# Minibinder design against an Actinomycetes thermonuclease family protein

The binder covered a surface formed by a loop and the adjoining helix near the target's C-terminus, with nonpolar side chains in the middle and charged ones around the rim. The target was a thermonuclease family protein from Actinomycetes, possibly one domain of it. All structures were computed, and every effect on binding was judged from a predicted interface rather than measured.

Target sequence: MVEVISGDTVVLDVDGVDTTIKIIGIKAPDHESSDDRERCLGKKSAEHLRSALGNNGVEIFFHEGQPRTDKDGNTRAALTAPFGLSDHVGAEQIRAGWATRIKSPPRTPDSIHPEMFMQMTAEDEARARGVGVWDPQQCR

Starting 93-residue binder: RKERDERYIKDFLAFARRIVKIIREADNDDSEEIKVIFEDGEVVTIKFGDGDLDDDEIEKFLIRLLKKYIKVYKLDGVDIDKVIEQVRDIVKQ

The two are predicted to dock like this:
């Protein structure tokens, strides 16, 4: 693992090439926002991801049926690491309250990756516990 | 560890409840399917068109999903018989 850019974006060494990865399905607060609270939340989100990943190995995998790049050319992928309650970095970032899930319309017929449901459950739990972005006192 | 396995199973059971709801609410479509794609590239599919899908067929699908889920995420500490009973309870709801 090379660098954490934000609470939803990292740079990884993939086969000797530094590759920017946007963690699929999640969105962190913007750490460069003009809004003071959002900027503070975004910095905390990035630090949470950085601290949790540490020096651990990170594995990358793509969700088939999903675009591999965003509109800016950044790679979209899921990440696994020994993060916490589960190995799914995106779901655990959401569960800790430091990202939210990106809502997409259901596709029919649907190609479902199990992490999509892990992220839904993680967000419900973070909201119910009132942590991170769900805590109105955070960054006040 | 055991807390990790329990987290994964809790997520699976929430997923199973959604699957049952999707199948039962799909009463008029002739091209419905649920296709679950795992990280190793393997796919578990159930098709439900204009024919009735009974509770036994839903249960069998969910058990197939559970077995694949346990394998892919290496949930070695799971008592699968206990989880199968929870799947049955979900289907009977």
């Amino acid at each position: 693992m090379v660098e954490v850019i934000s609470g939803d974006t990292v740079v990884l060494d993939v086969d000797g090439v530094d590759t920017t990865i946007k963690i699929i399905g999640i969105k962190a607060p913007d750490h460069e926002s003009s809004d003071d609270r959002e900027r503070c939340l975004g910095k905390k989100s990035a630090e949470h991801l950085r601290s949790a990943l540490g020096n651990n190995g990170v594995e990358i995998f793509f969700h088939e049926g999903q675009p591999r790049t965003d509109k800016d050319g950044n790679t979209r992928a899921a990440l696994t690491a020994p993060f916490g309650l589960s190995d799914h970095v995106g779901a655990e970032q959401i569960r800790a309250g430091w990202a939210t899930r990106i809502k997409s319309p259901p596709r029919t017929p649907d190609s479902i990756h199990p992490e999509m449901f892990m992220q839904m459950t993680a967000e419900d739990e973070a909201r119910a516990r009132g942590v991170g972005v769900w805590d109105p006192q955070q960054c006040r | 560890r055991k807390e990790r396995d329990e987290r994964y199973i809790k997520d699976f059971l929430a997923f199973a409840r959604r699957i049952v709801k999707i199948i039962r609410e799909a009463d008029n479509d002739d091209s419905e399917e649920i296709k679950v794609i795992f990280e190793d590239g393997e796919v578990v599919t159930i098709k439900f068109g204009d024919g009735d899908l009974d509770d036994d067929e839903i249960e069998k699908f969910l058990i197939r999903l559970l077995k694949k889920y346990i394998k892919v995420y290496k949930l070695d500490g799971v008592d699968i018989d206990k989880v199968i009973e929870q799947v049955r309870d979900i289907v009977k709801q």

The binder's first helix lay across target F117 and M118, reaching D87, R95 and E125 at the rim. Its first strand paired with the target backbone at I112, and its second helix supplied Y69 and Y73. Each variant was made from the running best and compared with it.

## 1. D11->S

D11->S was expected to weaken binding. In the first helix, binder D11 had formed a salt bridge with target R95 and packed against M118, though it sat near the like-charged E125. Serine kept the M118 contact and hydrogen-bonded to T121, which apparently did not make up for the lost bridge. Binder Y8 also lost its hydrogen bond to the backbone of target D87. The starting design remained the running best.

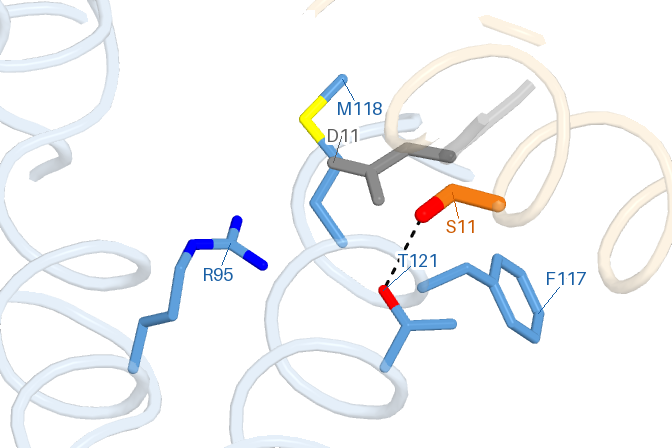
D11->S with target R95, F117, M118 and T121; close-ups show the old side chain in gray, the new one in orange and target residues in blue. Throughout, dashed lines are the polar contacts of just the one model drawn; the text goes by what most predictions agree on, which may be fewer bonds.

## 2. F15->M + G51->A

The F15->M + G51->A variant was predicted to bind more strongly than the running best. In the first helix, M15 kept phenylalanine's contacts with target I112 and F117 and added P114. Binder I19 and I34 also settled against I112, and Y69 against P114. Flexible methionine may have let this nonpolar cluster fit more closely. Loop position 51 made no lasting target contact, but neither swap was tested alone, so the credit stayed shared. Both were carried forward.

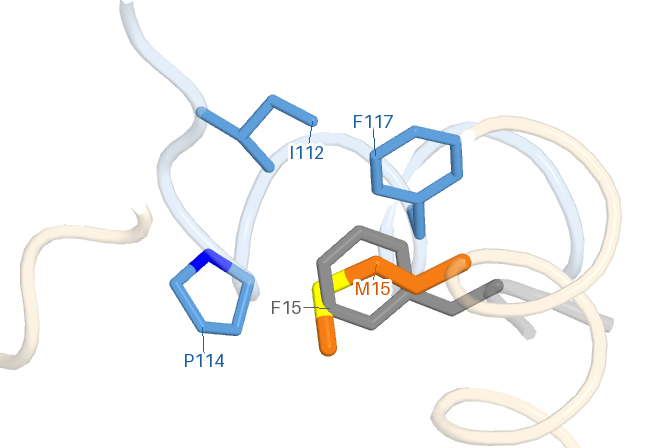
F15->M with target I112, P114 and F117.

## 3. A14->L + E33->N

For A14->L + E33->N, predicted binding to the target was much lower, and the pair was dropped. Binder A14, in the first helix, had grazed target F117, M120 and T121. In a different pose, leucine grazed only T121, while strand position 33 traded a faint contact with target D110 for one with R107. Leucine may have been too bulky to lie against the target helix, although either swap could have been responsible.

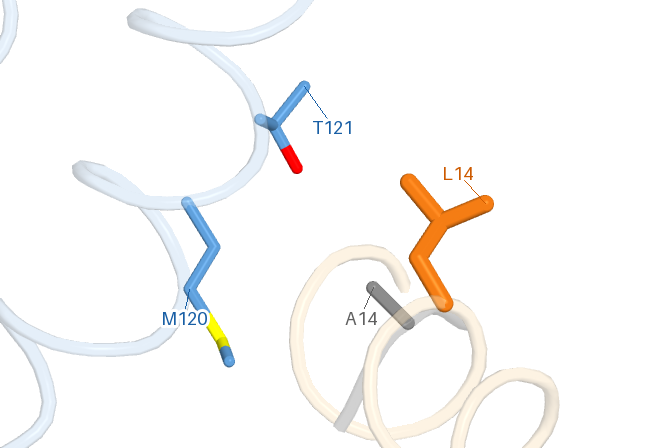
A14->L with target M120 and T121.

## 4. R4->Y + A14->I

With R4->Y + A14->I, the modelled complex seemed far more loosely bound. Binder R4, early in the first helix, gave up its salt bridge with target D87, and tyrosine instead packed against and hydrogen-bonded to H88. Binder I14 only brushed target T121. The pose shifted, creating some contacts but separating binder M15 from target I112 and binder R7 from target R95. Lost charge pairing and extra bulk were both plausible causes. Neither swap was kept.

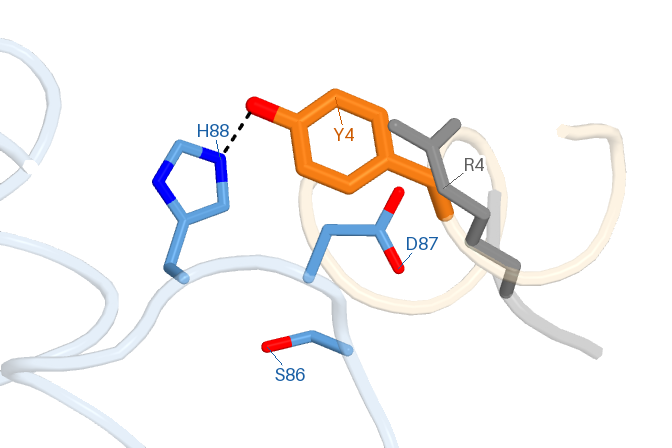
R4->Y with target S86, D87 and H88, the old binder overlaid on the variant.

## 5. R7->A + Y69->H

R7->A + Y69->H was expected to weaken binding sharply, and the model could not place the binder reliably. Binder R7 had packed against target L85 and R95 and formed a salt bridge with E125, all beyond alanine's reach. Binder Y69 had covered target P114 and M118, a nonpolar patch probably less suited to the smaller, more polar histidine. The two effects could not be separated, and both swaps were discarded.

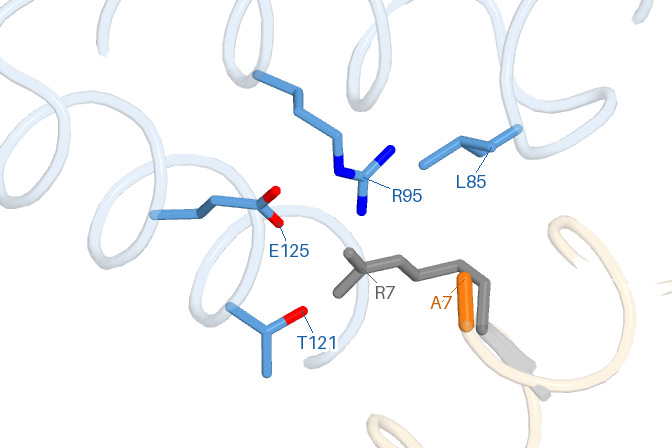
R7->A with target L85, R95, T121 and E125, overlaid on the earlier design.

## 6. I34->V + Y69->R

The I34->V + Y69->R variant was predicted to bind much more weakly than the running best and was set aside. No dependable pose emerged. Valine shortened the binder strand residue that rested on target I112, while arginine replaced the ring over target P114 and M118 with a charged group. Burying that charge would presumably be costly, but this pair alone could not establish the cause.

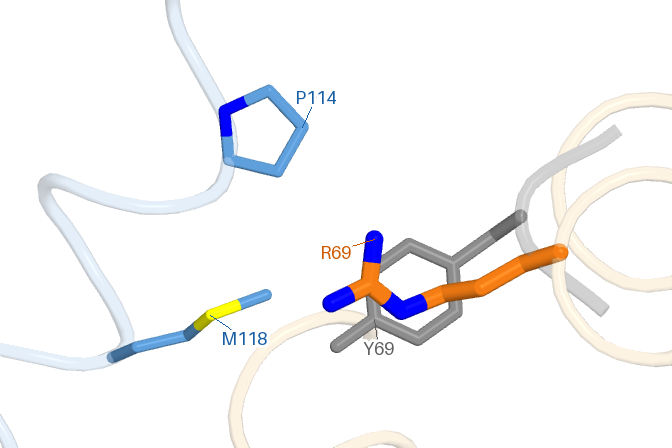
Y69->R with target P114 and M118, overlaid on the earlier design.

## 7. A14->P + I34->F

For A14->P + I34->F, computed binding was far lower, and the binder's position was left uncertain. Proline lacks a backbone NH and could have distorted the first helix where it passed target F117, M120 and T121. Phenylalanine could also have crowded target I112, against which binder I34 had fitted. The running best stood.

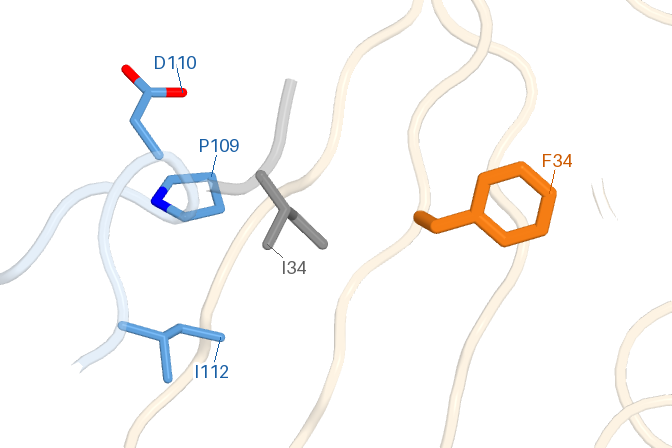
I34->F with target P109, D110 and I112, overlaid on the earlier design.

## 8. D11->Y

With D11->Y, the predicted complex seemed more loosely bound. In the running best, binder D11 packed against target M118 and T121 and hydrogen-bonded to T121. Tyrosine kept M118 but otherwise met D87 and H88, hydrogen-bonding to D87 in a different pose. The ring probably did not fit the space beside T121, and the swap was dropped.

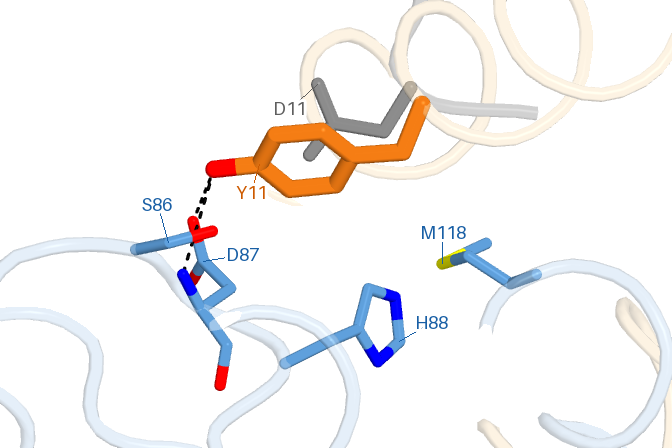
D11->Y with target S86, D87, H88 and M118, the old binder overlaid on the variant.

## 9. I19->P + V36->I

I19->P + V36->I was expected to weaken binding greatly, with no trustworthy placement of the binder. Binder I19 had touched target I112 from the first helix, and binder V36 had touched target P114 from the strand. A proline within the helix was the more obvious hazard, though isoleucine's extra carbon might also have crowded the site. Neither was retained.

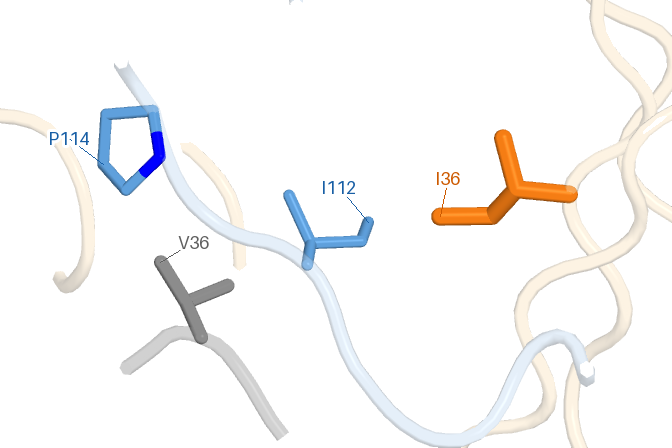
V36->I with target I112 and P114, overlaid on the earlier design.

## 10. I34->V

The I34->V variant was predicted to bind on par with the running best and was not adopted. The shorter side chain only skimmed target I112, so full packing from this strand position appeared dispensable. This pointed to Y69->R as the likelier cause of the large loss in variant 6.

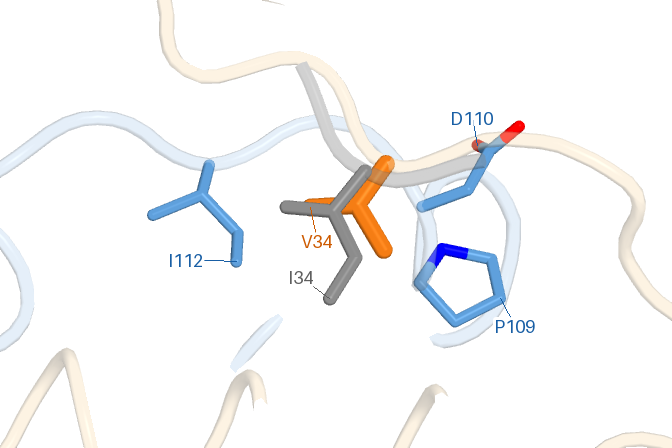
I34->V with target P109, D110 and I112.

## 11. D11->S

For D11->S, now made alongside M15 and A51, predicted binding was higher. Serine kept the packing against target M118 and the hydrogen bond to T121, and added contact with F117. Binder Y8 again lost its bond to the backbone of target D87.

The difference from variant 1 may have lain in what was surrendered. There, aspartate had a salt bridge with target R95. Here it showed none, so a small neutral side chain could remove a charge from beside nonpolar residues at little cost. The swap joined the running best.

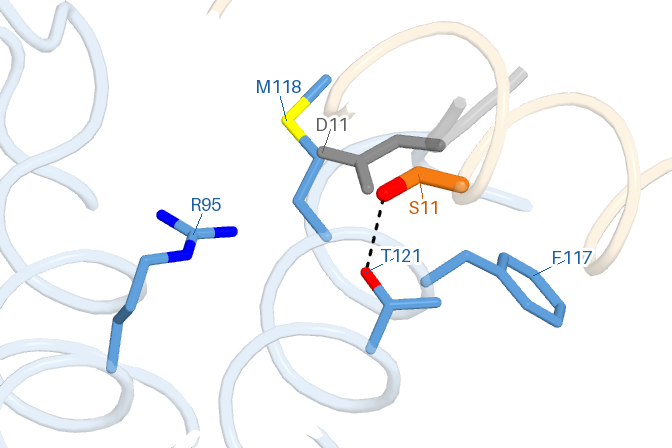
D11->S with target R95, F117, M118 and T121.

## 12. K35->R

With K35->R, the modelled complex seemed much more loosely bound, despite the conserved charge. Binder K35 had joined the strand to target D110 and I112 through backbone-to-backbone hydrogen bonds. Arginine lost these and formed a salt bridge with target E64 in another pose. That bridge apparently could not replace the backbone pairing, and lysine stayed.

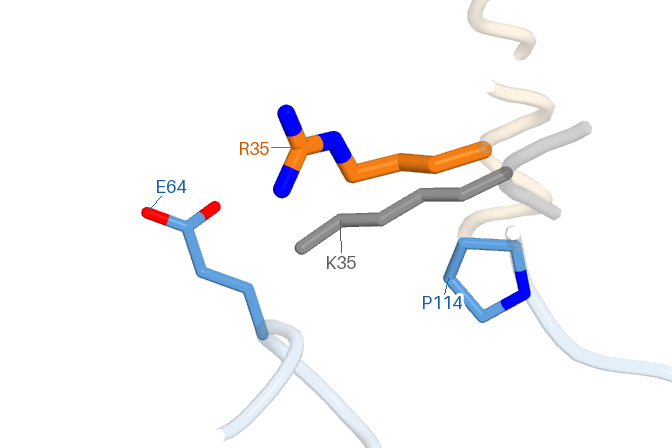
K35->R with target E64 and P114, the old binder overlaid on the variant.

## 13. K35->I

K35->I was expected to weaken binding severely, and no reliable pose was found. Isoleucine generally suits strands and has the same backbone groups that lysine used to pair with target D110 and I112. The contacts therefore did not explain why this position was so sensitive to its side chain. Lysine was again retained.

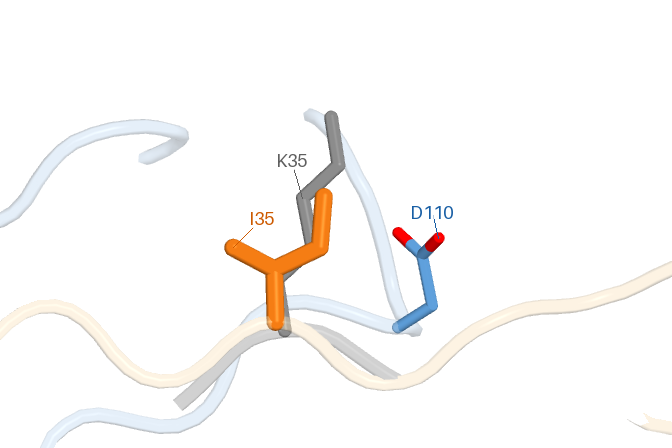
K35->I with target D110, overlaid on the earlier design.

## 14. R18->Y + L53->V

The R18->Y + L53->V variant was predicted to bind about as well as the running best. In the first helix, Y18 kept arginine's packing against target F117 and added I112, while binder I22 reached target P109. Loop position 53 had no consistent target contact either way. The pair's wider nonpolar coverage brought no clear benefit, and it was not carried forward.

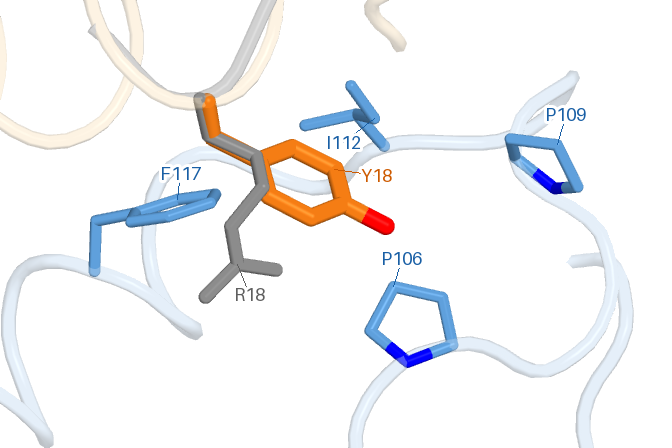
R18->Y with target P106, P109, I112 and F117.

## 15. I37->F

For I37->F, computed binding was steady. Phenylalanine preserved the strand's backbone hydrogen bond with target I112 and its packing against E64 and H113, and added S111. This polar edge seemed to have room for a ring without rewarding it, so isoleucine remained.

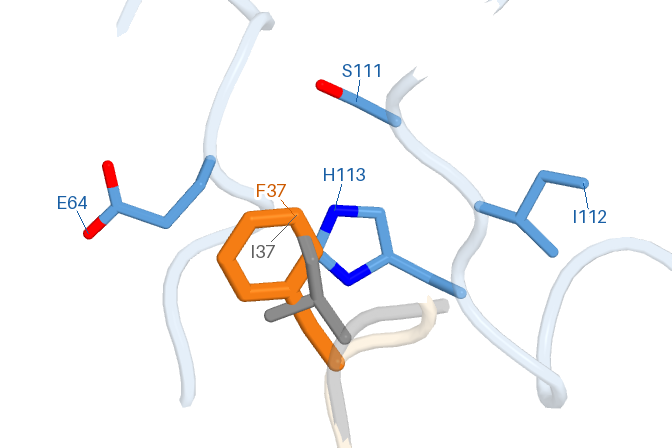
I37->F with target E64, S111, I112 and H113.

## 16. E39->W

With E39->W, the predicted complex seemed far more loosely bound. Binder E39, in the loop after the strand, had packed against target F61 and H88 and hydrogen-bonded to H88, despite the like-charged E115 nearby. Tryptophan touched T80 and H88 but lost F61 and the hydrogen bond, and binder Y8 no longer packed against target H88. The bulky ring probably disturbed the arrangement around that histidine. It was discarded.

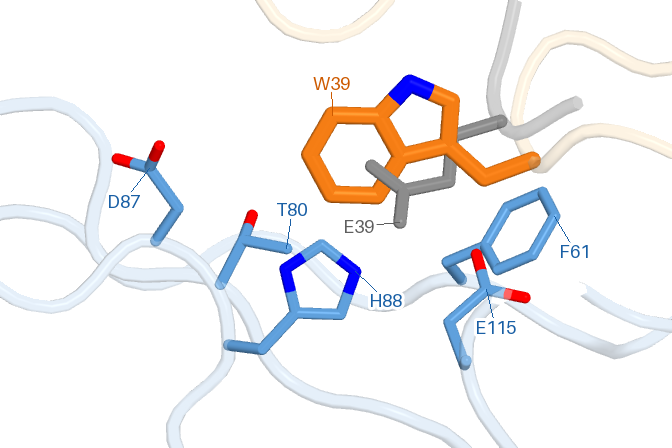
E39->W with target F61, T80, D87, H88 and E115.

## 17. I34->L + E39->K

I34->L + E39->K was expected to weaken binding and was not kept. Binder L34 still packed against target I112, while binder K39 exchanged the F61 and H88 contacts for a salt bridge with target D87. Binder Y8 lost its hydrogen bond to target H88, and binder S11 traded its bond to target T121 for bonds to the backbone of F117 and M118. Together with variant 16, this suggested that the H88 contacts mattered more than relieving repulsion from E115, though leucine's share was unknown.

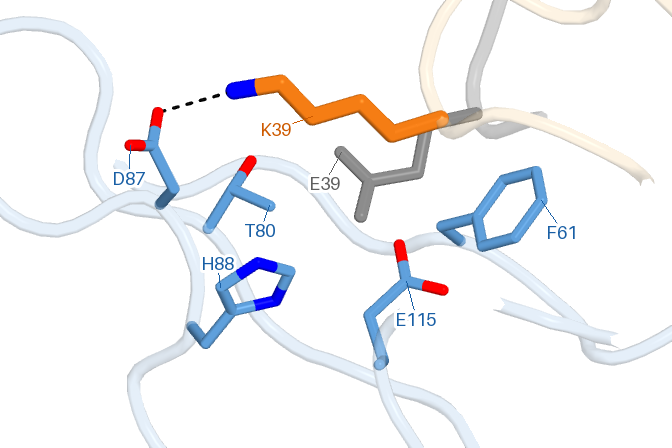
E39->K with target F61, T80, D87, H88 and E115.

## 18. I19->P + Y73->V

The I19->P + Y73->V variant was predicted to bind much more weakly than the running best, with no convincing pose, and was dropped. Proline again threatened the first helix beside target I112. In the second helix, valine was probably too short to span target H88, P114 and M118 as tyrosine had. Since I19->P also accompanied the large loss in variant 9, the cost of Y73->V itself remained unclear.

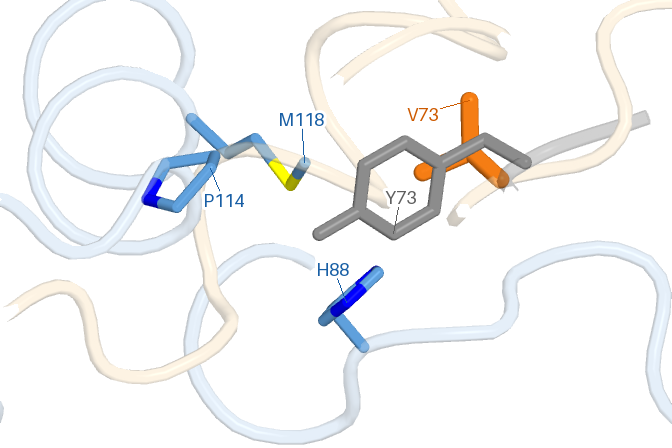
Y73->V with target H88, P114 and M118, overlaid on the earlier design.

## The final design

Variant 11, carrying D11->S + F15->M + G51->A, was the best overall. It had a confidently modelled interface and was predicted to bind far better than the starting design.

Final sequence: RKERDERYIKSFLAMARRIVKIIREADNDDSEEIKVIFEDGEVVTIKFGDADLDDDEIEKFLIRLLKKYIKVYKLDGVDIDKVIEQVRDIVKQ

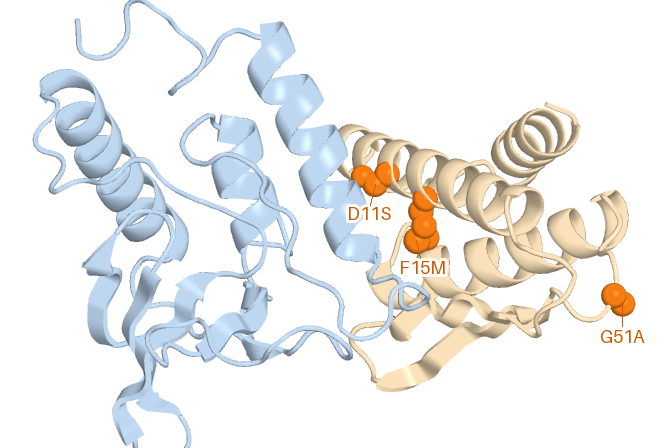
The whole final complex, with the target in pale blue, the binder in pale orange and side chains that differ from the start as orange spheres.

## What this target wants from a binder

The predictions favored nonpolar coverage of target I112, P114, F117 and M118. Binder M15, I19, I34, V36, F38, Y69 and Y73 supplied it, with methionine at 15 supported only alongside A51. Position 11 did best with a small, neutral hydrogen-bonding side chain beside target T121, but only in the background where aspartate no longer bridged to R95.

They also favored keeping the binder strand paired with the backbone of target D110 and I112, with lysine at 35. At the rim, the best design retained hydrogen bonds from binder E39 and Y8 to target H88, and salt bridges from binder R4 and R7 to target D87 and E125, respectively. Valine at 34, phenylalanine at 37 and the R18->Y + L53->V pair were tolerated without predicted gain.

The clearest swaps to avoid were tyrosine at 11, arginine or isoleucine at 35, and tryptophan at 39. Evidence from paired swaps also argued against bulk at 14, proline in the first helix, and replacing the tyrosine at 69. New contacts were generally a poor trade when they displaced the pose or cost the hydrogen bonds to target H88.